Student: The target is a SpoIIAA-like protein from Alkalimarinus: MSEVLNEKYTIRPAHDILYVSLAGSWSPNDTLRFLTDYKRQVSKYFAQEWACVMQLSELEMLIEEDFQIETFKALNTWGFIKGMGAMAIIVGHENRDHLLFQFEEILKGKQPFQTSVFRSNEEADAWLRLRGFKAKLLAEEYGALQFGS

The starting minibinder is: DREFGYPLDDERAARIVEWLAPYYPDLLRRASAGTDDPEEIVRAAYNKLEDYFDYLVDKVLGR

Modelled complex:
Amino acid sequence: MSEVLNEKYTIRPAHDILYVSLAGSWSPNDTLRFLTDYKRQVSKYFAQEWACVMQLSELEMLIEEDFQIETFKALNTWGFIKGMGAMAIIVGHENRDHLLFQFEEILKGKQPFQTSVFRSNEEADAWLRLRGFKAKLLAEEYGALQFGS
Amino acid sequence: DREFGYPLDDERAARIVEWLAPYYPDLLRRASAGTDDPEEIVRAAYNKLEDYFDYLVDKVLGR
Repeated sequence: MSEVLNEKYTIRPAHDILYVSLAGSWSPNDTLRFLTDYKRQVSKYFAQEWACVMQLSELEMLIEEDFQIETFKALNTWGFIKGMGAMAIIVGHENRDHLLFQFEEILKGKQPFQTSVFRSNEEADAWLRLRGFKAKLLAEEYGALQFGS
Repeated sequence: DREFGYPLDDERAARIVEWLAPYYPDLLRRASAGTDDPEEIVRAAYNKLEDYFDYLVDKVLGR
């Protein structure tokens, strides 16, 4: 089982990166189902330091805000213990101030892993490559490597 | 007990303990009550965190 796909989230391991997309409005039930699947993917596929890409452009809101903030904080702590060295967060222009506040609270304070926020998958992948993770090359970069060898 | 995905050496364990202290002081206090070994402290803290998630899943998703 190489990935998790449903209407609320996807979780796809690739090399040393976990690509995650979140969508819609989440109840505590949705978050705990996600947490269970997320932990299973990390435990099954990563035997080295890894990074997470969190694509949030389709995420609308987290219901029961205090529960959600504390649960995602705990999940991020769990991830760090399991070897997560970086988290790239991708926000869309449509993400509301409310959602951005929720994720700012989740990541508030000093984090034991490196974090950064981006507007595109390409920016996040480039940042992760600079940090030594095996992110997907841009199509232009891949083409240049093939022709240059 | 539970898998870390890759080996936990003393240096990595010490870094984890250092980074957890400001966020989870009660967890680390309980985990370190019986040992000074950073690897044992991290394993105990990890197990407590796993127990917490199991509790939440059972309580919220039913069982």

Tutor: All structures and binding effects here are model predictions, so experiments might show something different.

Student: What does G5A+L20V do to the binder?

Tutor: G5, in a loop, lightly brushes target F46, A47, Q48 and K82, while L20 in helix 1 rests against target I81. Predicted affinity decreases, so the starting design remains the parent sequence. A5 adds no firm contact, V20 only grazes target T77, and binder Y23 loses its hydrogen bond to the target K110 backbone. Valine may be too short to reach I81, though either mutation could be responsible.

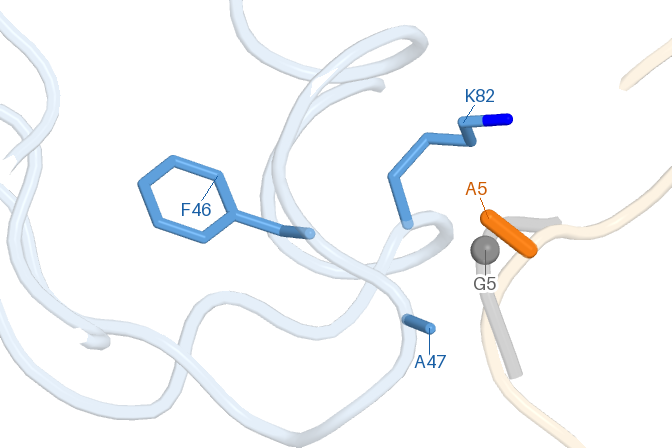
G5A beside target F46, A47 and K82, with the old side chain in gray, the new one in orange and target residues in blue. Only one of the repeated predictions is pictured each time, with dashes for its possible hydrogen bonds; only those that persist from model to model count as bonds in the text.

Student: What about G5N alone?

Tutor: From the same lightly touching glycine, predicted affinity is essentially unchanged, and the parent sequence stays. N5 hydrogen-bonds to the backbone of target S43 and F46 and lies against A47. Such bonds may only repay the cost of taking an amide out of water.

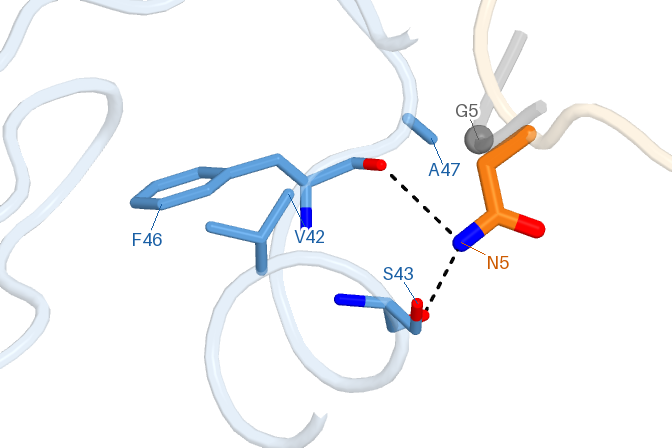
G5N with target V42, S43, F46 and A47.

Student: And G5N+V60R?

Tutor: Besides replacing that glycine, this changes V60 in helix 3, which sits against target P28, N29, L32 and F67. The variant outperforms in silico and becomes the parent sequence. R60 keeps contact with P28, L32 and F67 and adds a salt bridge to target E64, while N5 bonds to the S43 backbone. Since G5N alone is neutral, arginine is the likely source of the gain: its long stem covers the nonpolar patch and its charged tip reaches the acid.

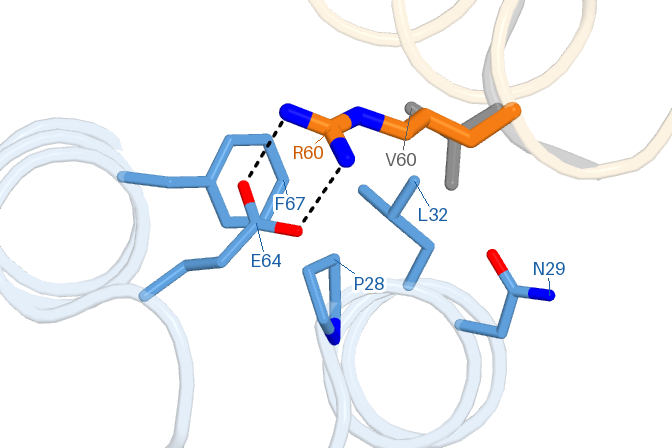
V60R with target P28, N29, L32, E64 and F67.

Student: How does L56D fare?

Tutor: L56, also in helix 3, nestles against target L32 and F67. The mutation is predicted to destabilize the complex severely and is dropped. D56 makes no lasting target contact, and the contacts of binder N5 rearrange. A short, charged side chain probably cannot replace leucine on this greasy surface.

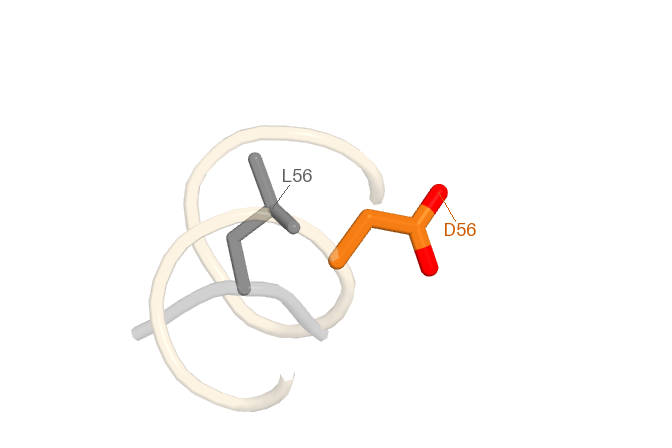
L56D, with the old binder overlaid on the new pose and no target residue near enough to draw.

Student: What happens with W19I+R60K?

Tutor: W19 in helix 1 lies on target F80 and P112, and R60 has its nonpolar contacts and the bridge to E64. Predicted affinity decreases sharply, so neither mutation is kept. I19 still touches F80 and P112, presumably with less surface than tryptophan offers. K60 holds on to L32 and F67 but loses P28 and the salt bridge. This variant alone cannot divide the blame.

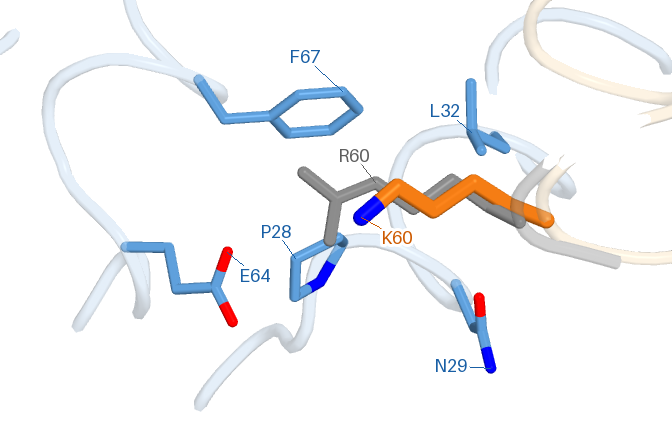
R60K with target P28, N29, L32, E64 and F67.

Student: What about R15H?

Tutor: R15 in helix 1 has no persistent contact with the target. The variant underperforms in silico and is set aside. H15 gains contact with target F80, but binder Y23 and Y24 lose their hydrogen bonds to the backbone of target K110 and K73, respectively. Binder N5 gains bonds elsewhere, so the contacts give no clear explanation.

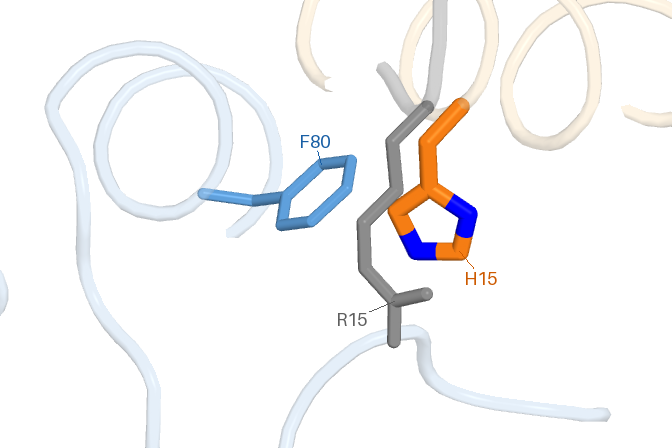
R15H next to target F80.

Student: And E3N+F53H?

Tutor: E3, in the opening loop, hydrogen-bonds through its backbone to target K82. F53 in helix 3 fits among target L35, K39, A74 and W78. The pair is expected to reduce affinity greatly, and the parent sequence stands. N3 preserves the backbone bond. H53 keeps L35 and K39 and bonds to target T36, but loses A74 and W78. A smaller, polar ring in a largely hydrophobic pocket is the likelier culprit, although it is not tested alone.

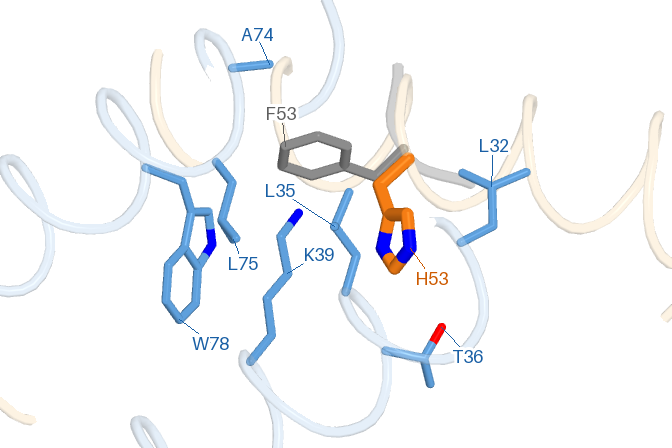
F53H with target L32, L35, T36, K39, A74, L75 and W78.

Student: What does Y46F+F53Y do?

Tutor: Y46 in helix 3 leans on target W78, I81 and K82, and F53 occupies the pocket just described. This variant underperforms badly in silico and is discarded. No reliable binding arrangement emerges, so new contacts cannot be described. Burying a hydroxyl at position 53 might be costly, but removing one at position 46 could matter too.

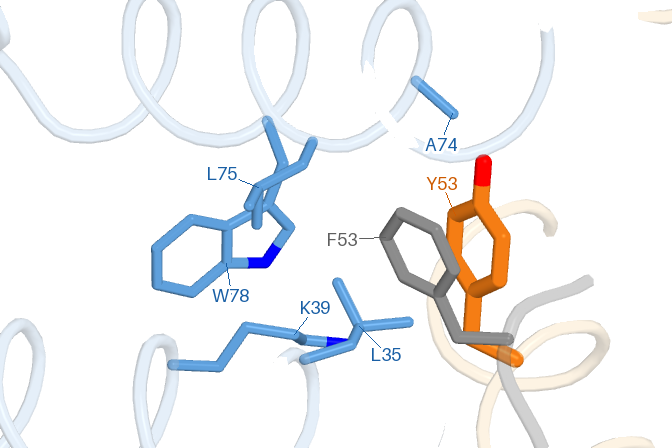
F53Y with target L35, K39, A74, L75 and W78.

Student: How about Y23Q+F53H?

Tutor: Y23 in helix 1 rests on target K110 and bonds to its backbone, while F53 again starts in its pocket. Predicted affinity decreases steeply, and both mutations are left behind. Q23 hardly reaches K110. H53 touches L35, K39 and A74 and bonds to K39, but again loses W78, and binder L56 and R60 come away from target F67. The recurring pattern suggests that this pocket prefers phenylalanine, though Y23Q may contribute.

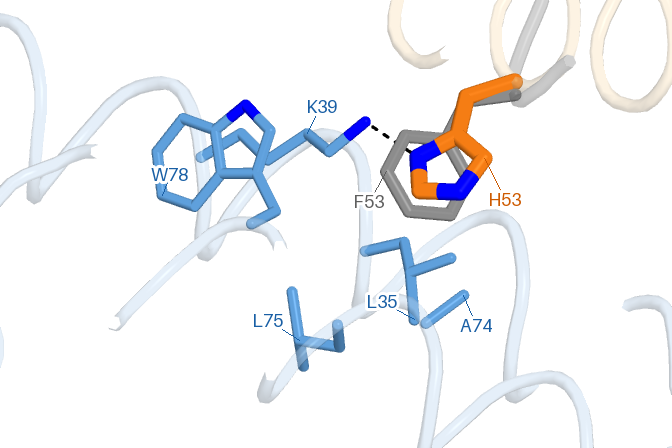
F53H with target L35, K39, A74, L75 and W78.

Student: What comes of P7A+V57R?

Tutor: P7 in the opening loop just skims target A47, and V57 in helix 3 skims target L32 and T36. The combination is predicted to destabilize the complex strongly and is not kept. A7 has no stable contact, R57 only grazes L32, and binder N5 and Y6 lose contact with target A47 and E49, respectively. Proline may help shape the loop, but the contacts do not readily explain so large a drop.

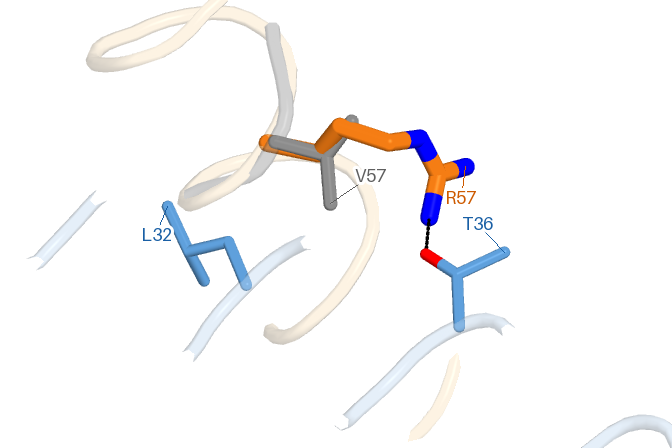
V57R near target L32 and T36.

Student: And R60K by itself?

Tutor: R60 starts against target P28, L32 and F67, paired with E64. Lysine is expected to reduce affinity, so arginine stays. K60 touches only L32 and forms no salt bridge. Positive charge alone seems insufficient, and arginine's reach and broad, flat tip probably matter. The drop is smaller than with W19I+R60K, which suggests that W19I carries a cost of its own.

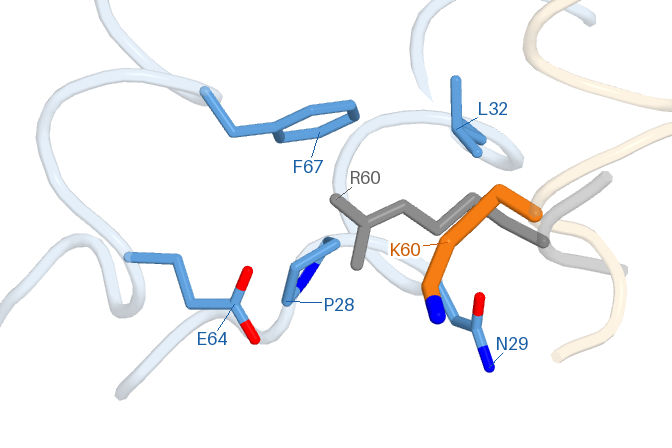
R60K alone, with target P28, N29, L32, E64 and F67.

Student: What about F4M+Y23W?

Tutor: F4 in the opening loop sits against target I81 and K82, and Y23 has its contact and backbone bond with K110. Predicted affinity decreases by a wide margin, leaving the parent sequence in place. M4 retains only I81. W23 leaves K110 and merely brushes target E70, and binder Y24 loses its bond to the K73 backbone. Lost aromatic surface at position 4 or awkward bulk at position 23 could each play a part.

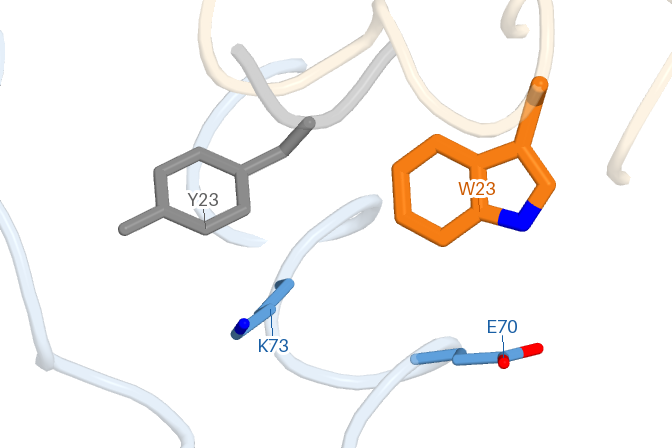
Y23W near target E70 and K73, with the old binder overlaid on the new pose.

Student: How does Y6G+L28Y fare?

Tutor: Y6 in the opening loop spreads over target A47, Q48, E49 and G83, whereas L28 in helix 2 has no regular target contact. The pair is predicted to stabilize the complex and becomes the parent sequence. G6 only grazes A47 and K82, and Y28 stays off the interface. However, binder P7 now settles on target Q48 and G83, and N5 bonds to K82, while other contacts go, including the E3 backbone bond. Glycine may let the loop reseat itself, or Y28 may act through the binder's fold; their effects are not separated.

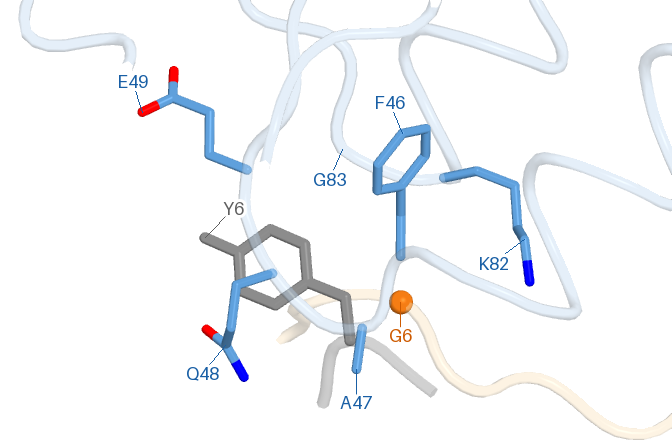
Y6G with target F46, A47, Q48, E49, K82 and G83.

Student: What does R12G+Y24R do?

Tutor: R12 in helix 1 now hydrogen-bonds to the backbone of target F80, and Y24, in the loop after that helix, rests on target T77. In silico the variant underperforms, and it is not carried forward. G12 loses hold of the target, while R24 keeps the T77 contact and adds a hydrogen bond to it. Losing the R12 bond and putting flexible glycine in a helix may outweigh that addition.

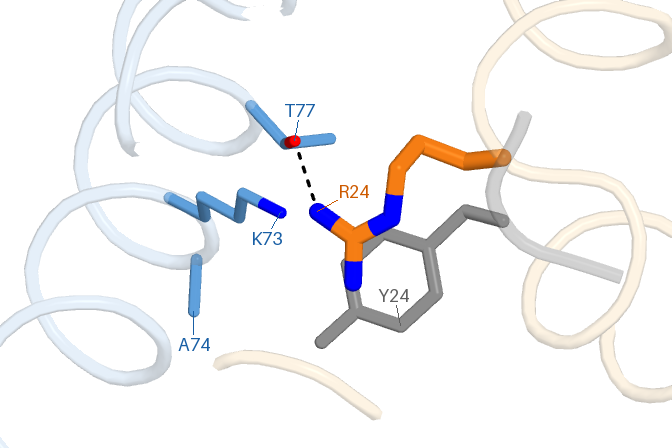
Y24R with target K73, A74 and T77.

Student: And Y23E?

Tutor: In the current parent sequence, Y23 lies against target K110 without the earlier backbone bond. The mutation is expected to enhance affinity, and this variant becomes the parent sequence. E23 makes only glancing contact with K110 and no salt bridge, so direct contacts do not explain the gain. Longer-range attraction to the lysine is plausible, something the glutamine and tryptophan tried earlier cannot offer.

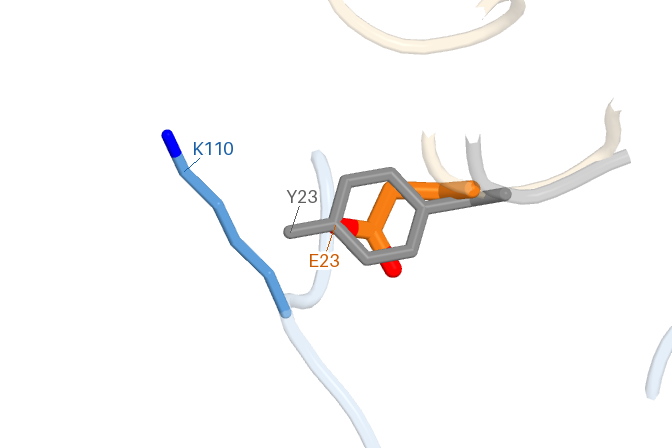
Y23E beside target K110.

Student: What happens with N5L+R12V?

Tutor: N5 hydrogen-bonds to target K82 and the S43 backbone, and R12 to the F80 backbone. Predicted affinity decreases dramatically, so the parent sequence is retained. L5 lies on target I81 and V12 on F80, but neither side chain can form hydrogen bonds. Binder P7 also leaves Q48 and G83, W19 leaves F80, and R15 ends up near the like charge of target K110. The polar anchors probably help position this part of the binder.

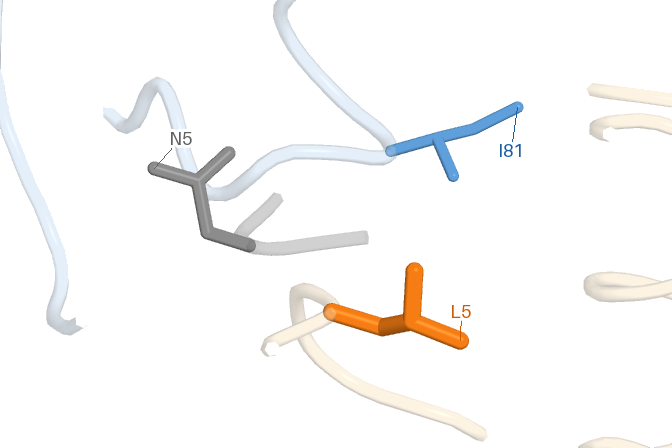
N5L near target I81, with the old binder overlaid on the new pose.

Student: Which design comes out best overall?

Tutor: The one carrying G5N+Y6G+Y23E+L28Y+V60R, which far outperforms the starting design in silico and has a confidently modelled interface: DREFNGPLDDERAARIVEWLAPEYPDLYRRASAGTDDPEEIVRAAYNKLEDYFDYLVDKRLGR

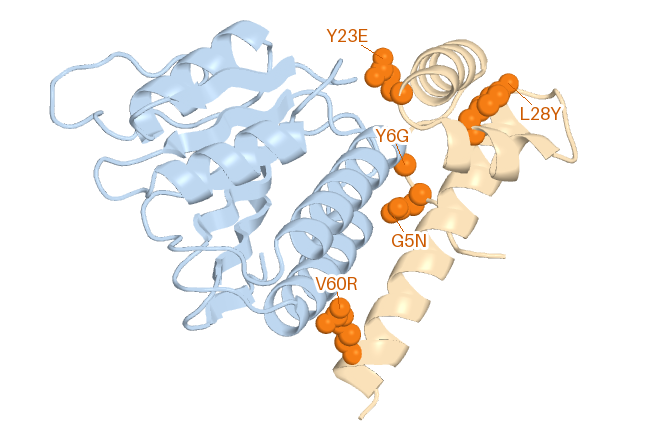
The whole final complex, with the target in pale blue, the binder in pale orange and side chains that differ from the start as orange spheres.

Student: So what does this target want from a binder?

Tutor: The predictions favor a mostly hydrophobic face on helix 3. Binder F53 fills the pocket of target L35, K39, A74, L75 and W78, binder Y46 and L49 flank W78, and L56, V57 and L61 cover target L32. Polar partners line the rim: R60 pairs with target E64, and E50, never varied, pairs with K39 and bonds to W78.

Around target F80 and I81, the predictions favor large nonpolar side chains at binder F4, I16 and W19, with hydrogen bonding from N5 and R12. They also favor glutamate at position 23 near target K110, and glycine at 6 together with tyrosine at 28, with P7 retained.

The clearest things to avoid are aspartate at 56, lysine at 60 and histidine at 15. Polar rings at 53, a smaller side chain at 19 and nonpolar replacements at 5 and 12 also look unfavorable, though that evidence comes from paired mutations.